The target is a PLAT domain-containing protein from Orbiliaceae.

Target sequence: MASAFSITITIKNDADFPLTFTGYGGQAGSDFETYPPQVISEHSSETFKETLEEIKNSTEGNASWNMLDQENFDFVDLKLVWLSGEQPLFKAEITGDENGKYELTSTVDGSTKVNVTVTLSKK

Starting antibody Fv, with heavy (HC) and light (LC) chains each numbered sequentially: VH: QVHLVQSGSELKKPGASVKVSCKASGYNIKNLIIKWVRQAPGQGLEWMGWINAMDGEPAYAQGFTGRFVFSLDTSVDTAFLEISSLKTEDTGIYYCATPDFSEFDGGGFDFAEIDVWGRGTLVTVSS VL: QSVLTQPPSASGTPGQSVNISCSGSSSDTRIPGVYWYQQLPGTAPKLLIYRSKKRPSGVPDRFSGSKSDTSASLAISGLRSEDEADYYCATIGLDQLTLLFGGGTKLTVL

In silico complex, binder last:
Amino acid sequence: MASAFSITITIKNDADFPLTFTGYGGQAGSDFETYPPQVISEHSSETFKETLEEIKNSTEGNASWNMLDQENFDFVDLKLVWLSGEQPLFKAEITGDENGKYELTSTVDGSTKVNVTVTLSKK
Amino acid sequence: QVHLVQSGSELKKPGASVKVSCKASGYNIKNLIIKWVRQAPGQGLEWMGWINAMDGEPAYAQGFTGRFVFSLDTSVDTAFLEISSLKTEDTGIYYCATPDFSEFDGGGFDFAEIDVWGRGTLVTVSS
Amino acid sequence: QSVLTQPPSASGTPGQSVNISCSGSSSDTRIPGVYWYQQLPGTAPKLLIYRSKKRPSGVPDRFSGSKSDTSASLAISGLRSEDEADYYCATIGLDQLTLLFGGGTKLTVL
Repeated sequence: MASAFSITITIKNDADFPLTFTGYGGQAGSDFETYPPQVISEHSSETFKETLEEIKNSTEGNASWNMLDQENFDFVDLKLVWLSGEQPLFKAEITGDENGKYELTSTVDGSTKVNVTVTLSKK
Repeated sequence: QVHLVQSGSELKKPGASVKVSCKASGYNIKNLIIKWVRQAPGQGLEWMGWINAMDGEPAYAQGFTGRFVFSLDTSVDTAFLEISSLKTEDTGIYYCATPDFSEFDGGGFDFAEIDVWGRGTLVTVSS
Repeated sequence: QSVLTQPPSASGTPGQSVNISCSGSSSDTRIPGVYWYQQLPGTAPKLLIYRSKKRPSGVPDRFSGSKSDTSASLAISGLRSEDEADYYCATIGLDQLTLLFGGGTKLTVL
């Protein structure tokens, strides 16, 4: 049965160090077609996808990764939160980065089939 | 809040096997990373590795890639540590732990980087 | 054999302050960040400090952490008898996958 809603998230790591998965939170029973990646190598991209059958109103998710900036000995956490369904929501932020060396941008397209690209880059 | 309940103490002889359980409540285990830590008697904490419950993929620290197996039964929200060919130096307390995540509230992002720990399972291996 | 070195013991009296040190074992290894755990007798470890100086919710501000390139310190002010415990520092390896514990410090409150 084809899913009525989906969110496809691509994380582009344009930094010099890998992002390592620190966890997934949210409602039980998330239906990942492709799981959040355990590692996103430096200067690489990874993609994951969550689906939702039409009979559900929405589902919530959040995921996080950590980067250790070995040049500045600083942690940079990438945090995503989303809501799938008829009124999708997506937010991304970085925390840590006490030296202010990184920036985060994102693009969000679609409505029932949402496509997100999040890019972490060095300023 | 996630809560981890570990199985009771085990007394084993060298060469036997043991399977320690870690049951999650408050969250579906499929949404968790389960970490394992050993503590030998009178000694410090020793990192063993983790299992990502979403895809069932374990990761083992150096020194724990042989006789130690992490696994899951998601139908009962339980993670397992199995130790085969037990040695007396395997005697210790085995803890499971998981990151404590805040509930998504629809508008904000509130991660706790706090680990929630089980009470530990004492495994004694003696002849 | 631990990559982190802690004193085996520390002591203080109620109301005093105490510092527990944590240092890298190799002169060419910098410590990326430090986590501190409290283990009360007969219980599981509890995280007190993460990322060298941040406190989880519910940890009193009398617990504080500091760090230099090669060392870290846990400070406990206003000592109470219930602070008597083992204290472990930990760091993540440069691979970001391995957690490395120090040997622990037994704190006695006299």

All structures and binding outcomes here are computed, and none is measured.

## Candidate 1

Annotation for HC M54→H, HC F109→G and LC Q96→G together: predicted to reduce affinity. The edits put a polar ring in CDR-H2 and remove side chains from CDR-H3 and CDR-L3. Neither the starting design nor this candidate can be placed reliably on the target, so contacts offer no explanation. The start remains the working design.

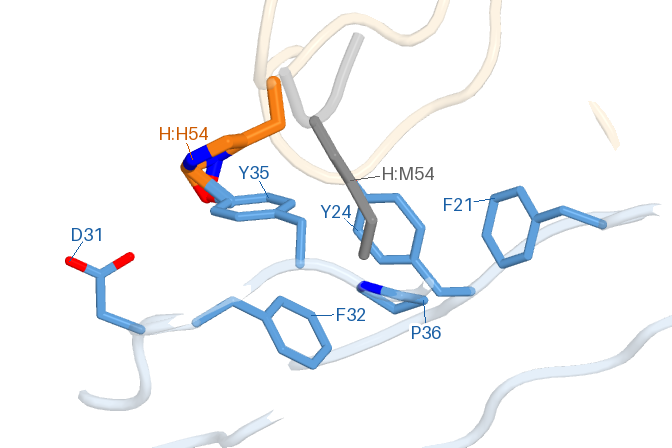
HC M54→H near target F21, Y24, F32 and Y35, with the old side chain in gray, the new one in orange and target residues in blue. These views use one predicted model apiece and draw its polar contacts as dashes; some don't hold up in repeat predictions, and the text doesn't count them.

## Candidate 2

Carrying LC P32→M, the binder is expected to attach less firmly. A flexible side chain replaces a rigid proline in CDR-L1, but the binding position stays uncertain and the cause is unclear. The edit is dropped.

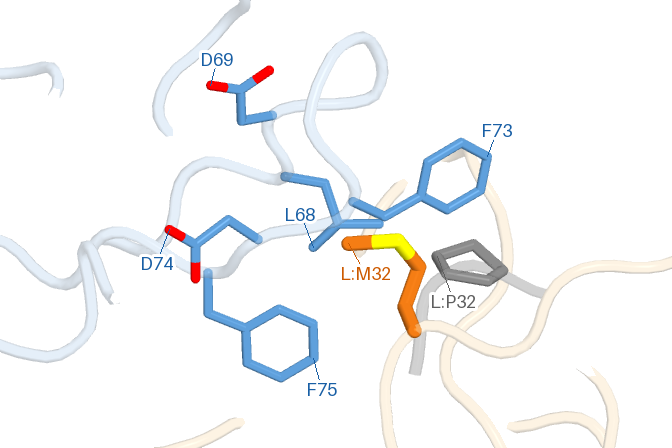
LC P32→M near target L68, F73, D74 and F75.

## Candidate 3

Introduced together, LC I31→S, LC P32→R and LC L94→I compromise predicted affinity. CDR-L1 becomes more polar and gains a charge, while CDR-L3 trades leucine for its isomer. There is still no dependable interface to interpret, and none of the edits is kept.

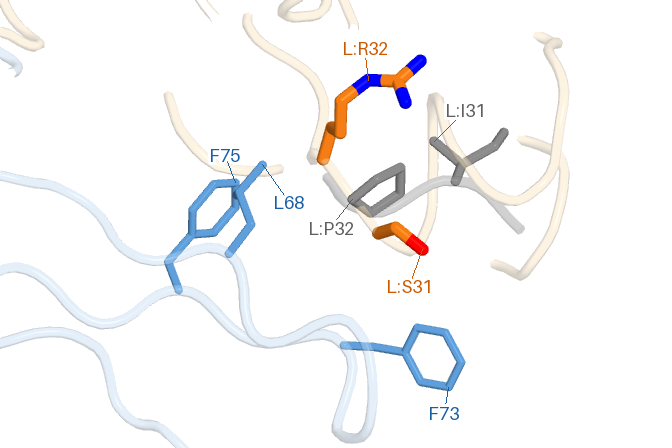
LC P32→R and LC I31→S near target L68, F73 and F75.

## Candidate 4

Annotation for LC Q96→G: strongly affinity-enhancing in the model. The binder now settles into a defined pose, with this CDR-L3 glycine just grazing target T20, T22 and N66. Such light contact suggests that the gain comes from removing a side chain that was in the way, or from freeing the loop to bend. The same edit was in candidate 1, where its companions apparently masked the benefit. This becomes the working design.

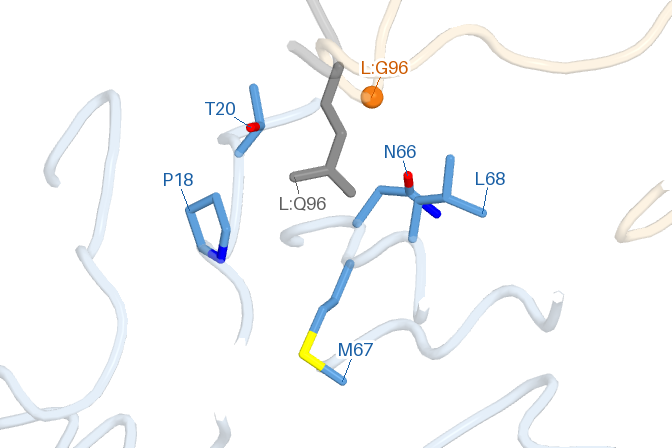
LC Q96→G near target T20, N66 and L68.

## Candidate 5

Carrying HC N31→Q, HC D55→T and LC P32→V, the binder is predicted to attach far less firmly. In the working design, HC N31 in CDR-H1 rests on target Y24, HC D55 in CDR-H2 brushes target Q38, and LC P32 lies against target L68, F73, D74 and F75. After the edits the pose is no longer reliable, and no single change can be blamed. The set is dropped.

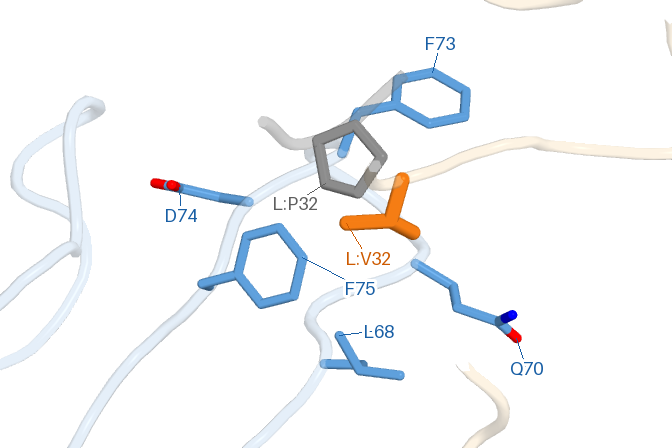
LC P32→V near target L68, Q70, F73 and F75.

## Candidate 6

Introduced alone, HC F101→L severely compromises computed affinity. This CDR-H3 phenylalanine lies over target G23, Y24, G25 and N62, where the glycines leave the strand's backbone open to a flat ring. With leucine, the binder has no well-defined position, suggesting that this design depends on an aromatic cover there. The working design keeps HC F101.

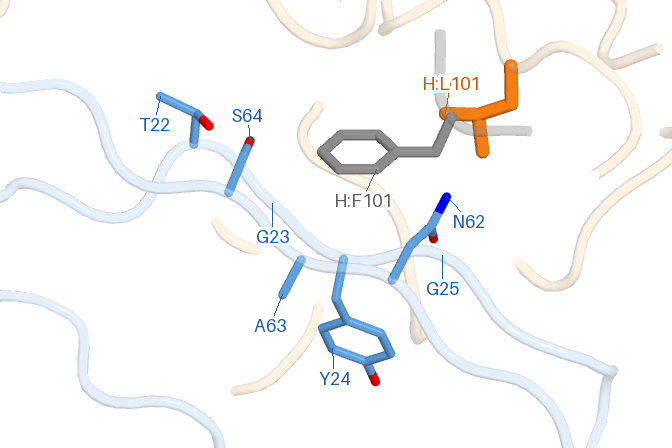
HC F101→L, laid onto the earlier design's pose, near target G23, Y24, G25 and N62.

## Candidate 7

Annotation for LC P32→V: predicted to be roughly affinity-neutral. Like proline, valine is compact and nonpolar, and it meets the same target residues, L68, F73, D74 and F75. Elsewhere, HC F104 picks up target N62 and the framework residue LC D69 picks up target F73, while HC N28 leaves target A28. The working design is unchanged.

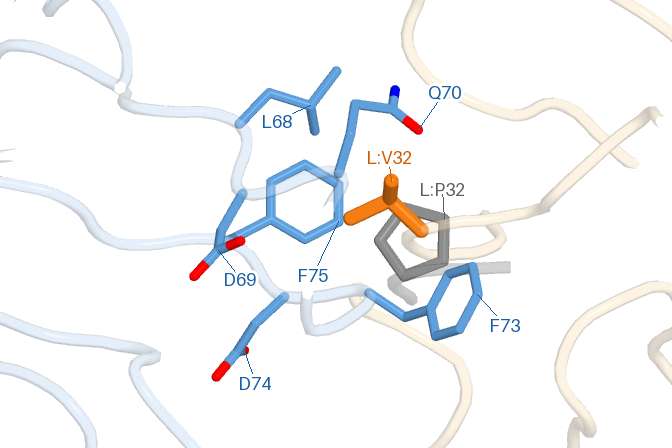
LC P32→V beside target L68, F73, D74 and F75.

## Candidate 8

Carrying HC N31→Q, HC F101→L and LC P32→V, the binder is expected to hold much more weakly. All three positions touch the target in the working design, and the candidate cannot be placed with confidence. Since the valine is tolerated alone and the leucine is not, losing the ring over target G23 to G25 may be enough to explain this. Nothing is carried forward.

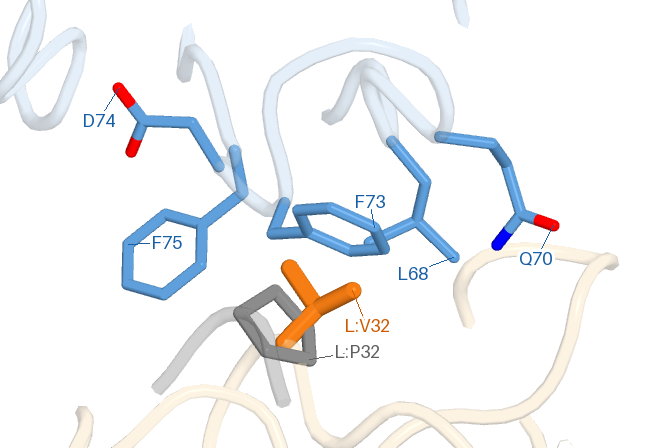
LC P32→V with target L68, F73, D74 and F75.

## Candidate 9

Introduced together, HC N31→Q, HC F104→W and LC P32→V sharply lower predicted affinity. HC F104 in CDR-H3 sits against target E60, V81, W82 and L83. The larger tryptophan may not fit that spot, but the modelled pose becomes too uncertain to separate its effect from the others. The working design stands.

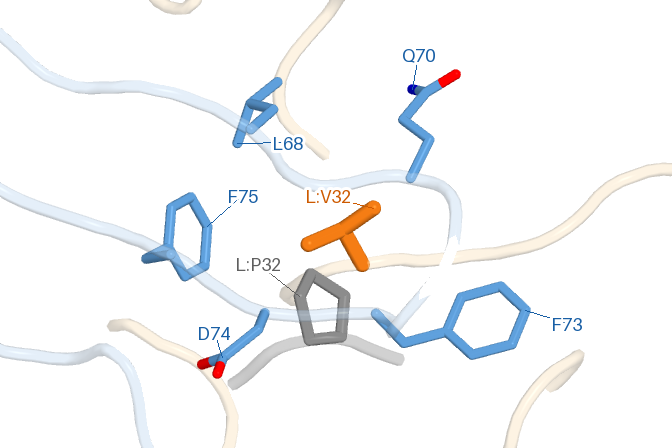
LC P32→V with target L68, Q70, F73 and F75.

## Candidate 10

Annotation for HC M54→V: strongly affinity-reducing by prediction. The CDR-H2 methionine reaches among target F21, Y24 and Y35, whereas valine touches only Y35. A long, flexible, sulfur-containing side chain fits well between aromatic rings, and a short branched one probably cannot reach as far. Contacts also lapse between HC N28 and target A28, HC F111 and target A63, and LC P32 and target D74. Methionine stays.

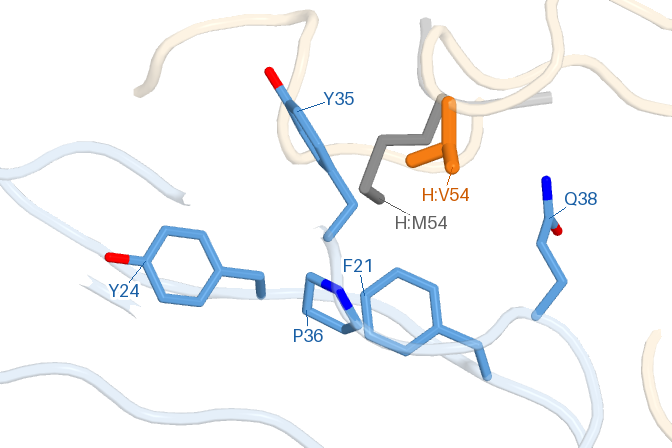
HC M54→V near target F21, Y24 and Y35.

## Candidate 11

Carrying HC N31→Q, HC P99→H and HC F104→W, the binder is predicted to attach more firmly. The pose shifts. HC Q31, longer than asparagine, stays on target Y24 and adds a hydrogen bond to the backbone of target G26. HC W104 lies against target K79, away from the phenylalanine's former site. In CDR-H3, HC P99 grazed target T22, but histidine makes no lasting contact.

Nearby, HC F109 gives up its packing and backbone hydrogen bond with target K79 and moves onto target T22. HC D110 meets target N66, the LC L94 backbone hydrogen-bonds to target Q70, and HC N28 leaves target A28.

Candidate 9 had the same glutamine and tryptophan, with LC V32 and without HC H99. The histidine may therefore help by reshaping CDR-H3, although it is not tested alone. All three edits enter the working design.

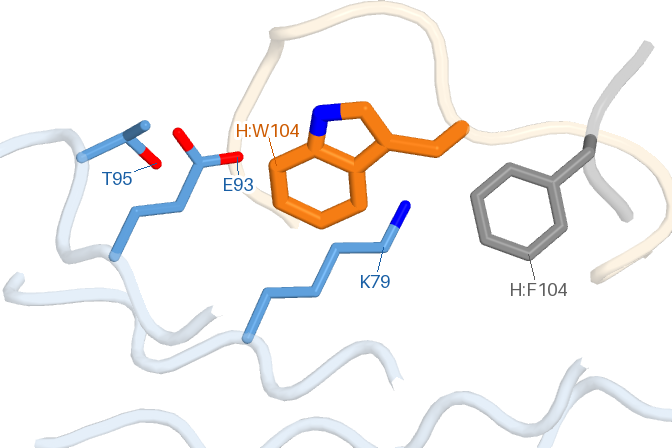
HC F104→W, with the old binder laid onto the new pose, near target K79, E93 and T95.

## Candidate 12

Introduced together, HC N28→M, LC I92→K and LC G93→N greatly weaken modelled affinity. HC N28 has no persistent contact beforehand, while in CDR-L3, LC I92 rests on target F75 and LC G93 skims target L68. The candidate loses its defined pose. Adding charge and polar bulk beside this hydrophobic patch is a plausible cause, though no edit is isolated. All are dropped.

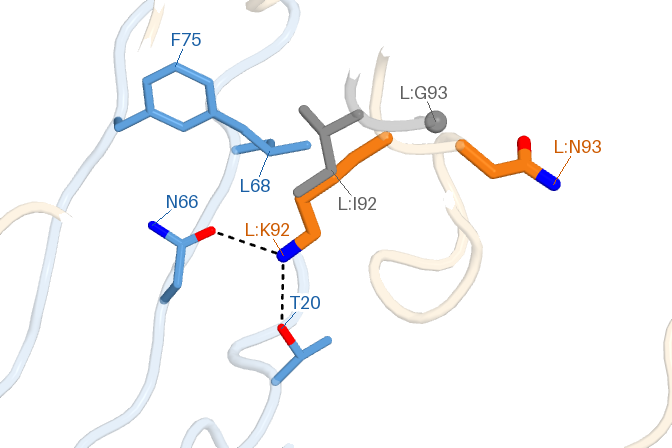
LC I92→K and LC G93→N near target N66, L68 and F75.

## Candidate 13

Annotation for HC D55→T, HC F101→L and LC P32→V together: predicted to enhance affinity. HC T55 keeps the aspartate's contact with target Y35, without the charge. LC V32 extends the proline's hold on target L68 and F73 to include Q70, D74 and F75. HC F101 lay on target T22 and G23, whereas leucine only brushes target Y24.

HC W104 leaves target K79 and settles over target G23 and G25. This may explain why the leucine, costly in candidate 6, is now acceptable: another ring covers the glycines. HC I33 also gains target F21, while LC I92 loses target F75 and LC L94 loses its hydrogen bond to target Q70. The gain belongs to the set, which passes into the working design.

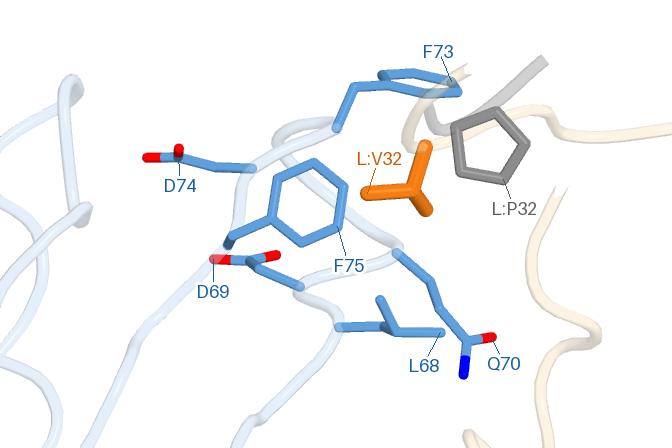
LC P32→V beside target L68, Q70, F73, D74 and F75.

## Candidate 14

Carrying HC L101→I, HC G108→Y and HC D110→S, the binder is expected to attach far less firmly. Some local contacts in CDR-H3 grow: HC Y108 presses on target D77 and T95, which glycine hardly reached, and HC S110 adds a hydrogen bond while staying against target N66.

However, HC I101 loses the leucine's light touch on target Y24. HC W104 leaves target G23, HC I33 leaves target F21, and HC Q31 no longer bonds to target G26. The edits may distort the loop and loosen the heavy chain's fit by more than the new contacts repay. They are not kept.

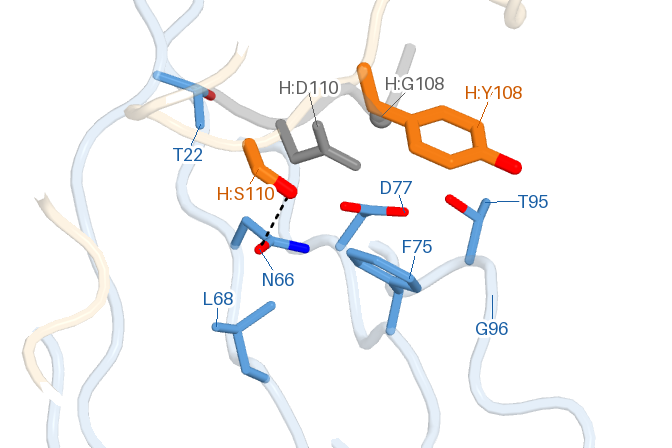
HC D110→S and HC G108→Y near target N66, D77 and T95.

## Candidate 15

Introduced into the binder, HC I33→V compromises predicted affinity. This CDR-H1 isoleucine touches target F21, and valine, one carbon shorter, makes no steady contact. The LC L94 backbone regains its hydrogen bond to target Q70, apparently without making up for the lost packing. Isoleucine stays.

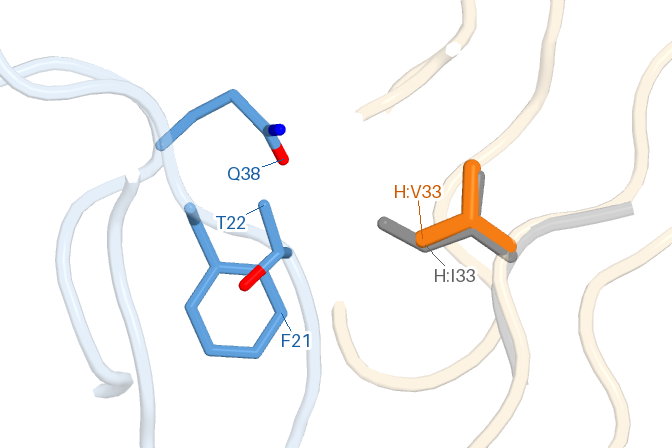
HC I33→V near target F21, T22 and Q38.

## The resulting design

Candidate 13 is the best overall, with a confidently modelled interface and far better predicted binding than the start. It carries HC N31→Q, HC D55→T, HC P99→H, HC F101→L, HC F104→W, LC P32→V and LC Q96→G.

Final sequence: VH: QVHLVQSGSELKKPGASVKVSCKASGYNIKQLIIKWVRQAPGQGLEWMGWINAMTGEPAYAQGFTGRFVFSLDTSVDTAFLEISSLKTEDTGIYYCATHDLSEWDGGGFDFAEIDVWGRGTLVTVSS VL: QSVLTQPPSASGTPGQSVNISCSGSSSDTRIVGVYWYQQLPGTAPKLLIYRSKKRPSGVPDRFSGSKSDTSASLAISGLRSEDEADYYCATIGLDGLTLLFGGGTKLTVL

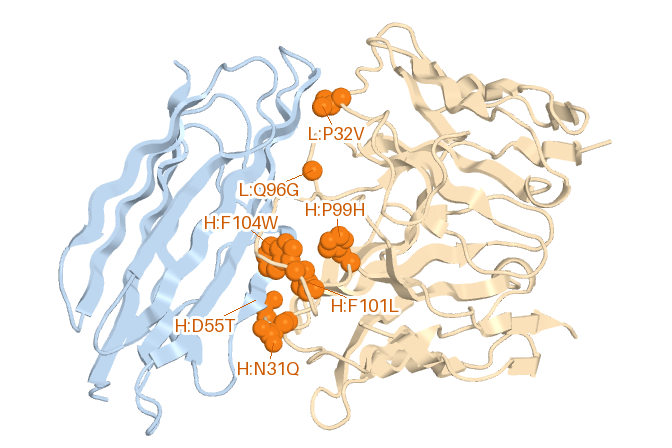
The final complex, with the target in pale blue, the binder in pale orange and side chains that differ from the start as orange spheres.

## What the predictions favor

On the heavy chain, the predictions favor nonpolar side chains long enough to reach the target's aromatic cluster. HC M54 meets target F21, Y24, F32, Y35 and P36, and HC I33 adds to the packing on F21. The open strand at target G23 to G25 appears to want a flat aromatic cover, supplied first by HC F101 and finally by HC W104.

On the light chain, they favor compact hydrophobic residues against target L68, F73 and F75, with valine or proline at LC 32 and isoleucine at LC 92. Glycine at LC 96 gives the clearest single-edit gain, probably by allowing a close approach to target T20, T22 and N66.

Polar contacts surround these patches, though their individual worth is untested. HC Q31 hydrogen-bonds to the target G26 backbone, HC N52 to target Q38, the HC D105 backbone to target K79, and LC R30 to the target Q70 backbone. LC R51 forms a salt bridge with target D77.

The predictions argue against shortening HC M54 or HC I33, and against removing the ring over the target's glycines without a replacement. More tentatively, since these edits come only in groups, they disfavor charged or polar substitutions at LC 92 and 93 and bulk at HC 108.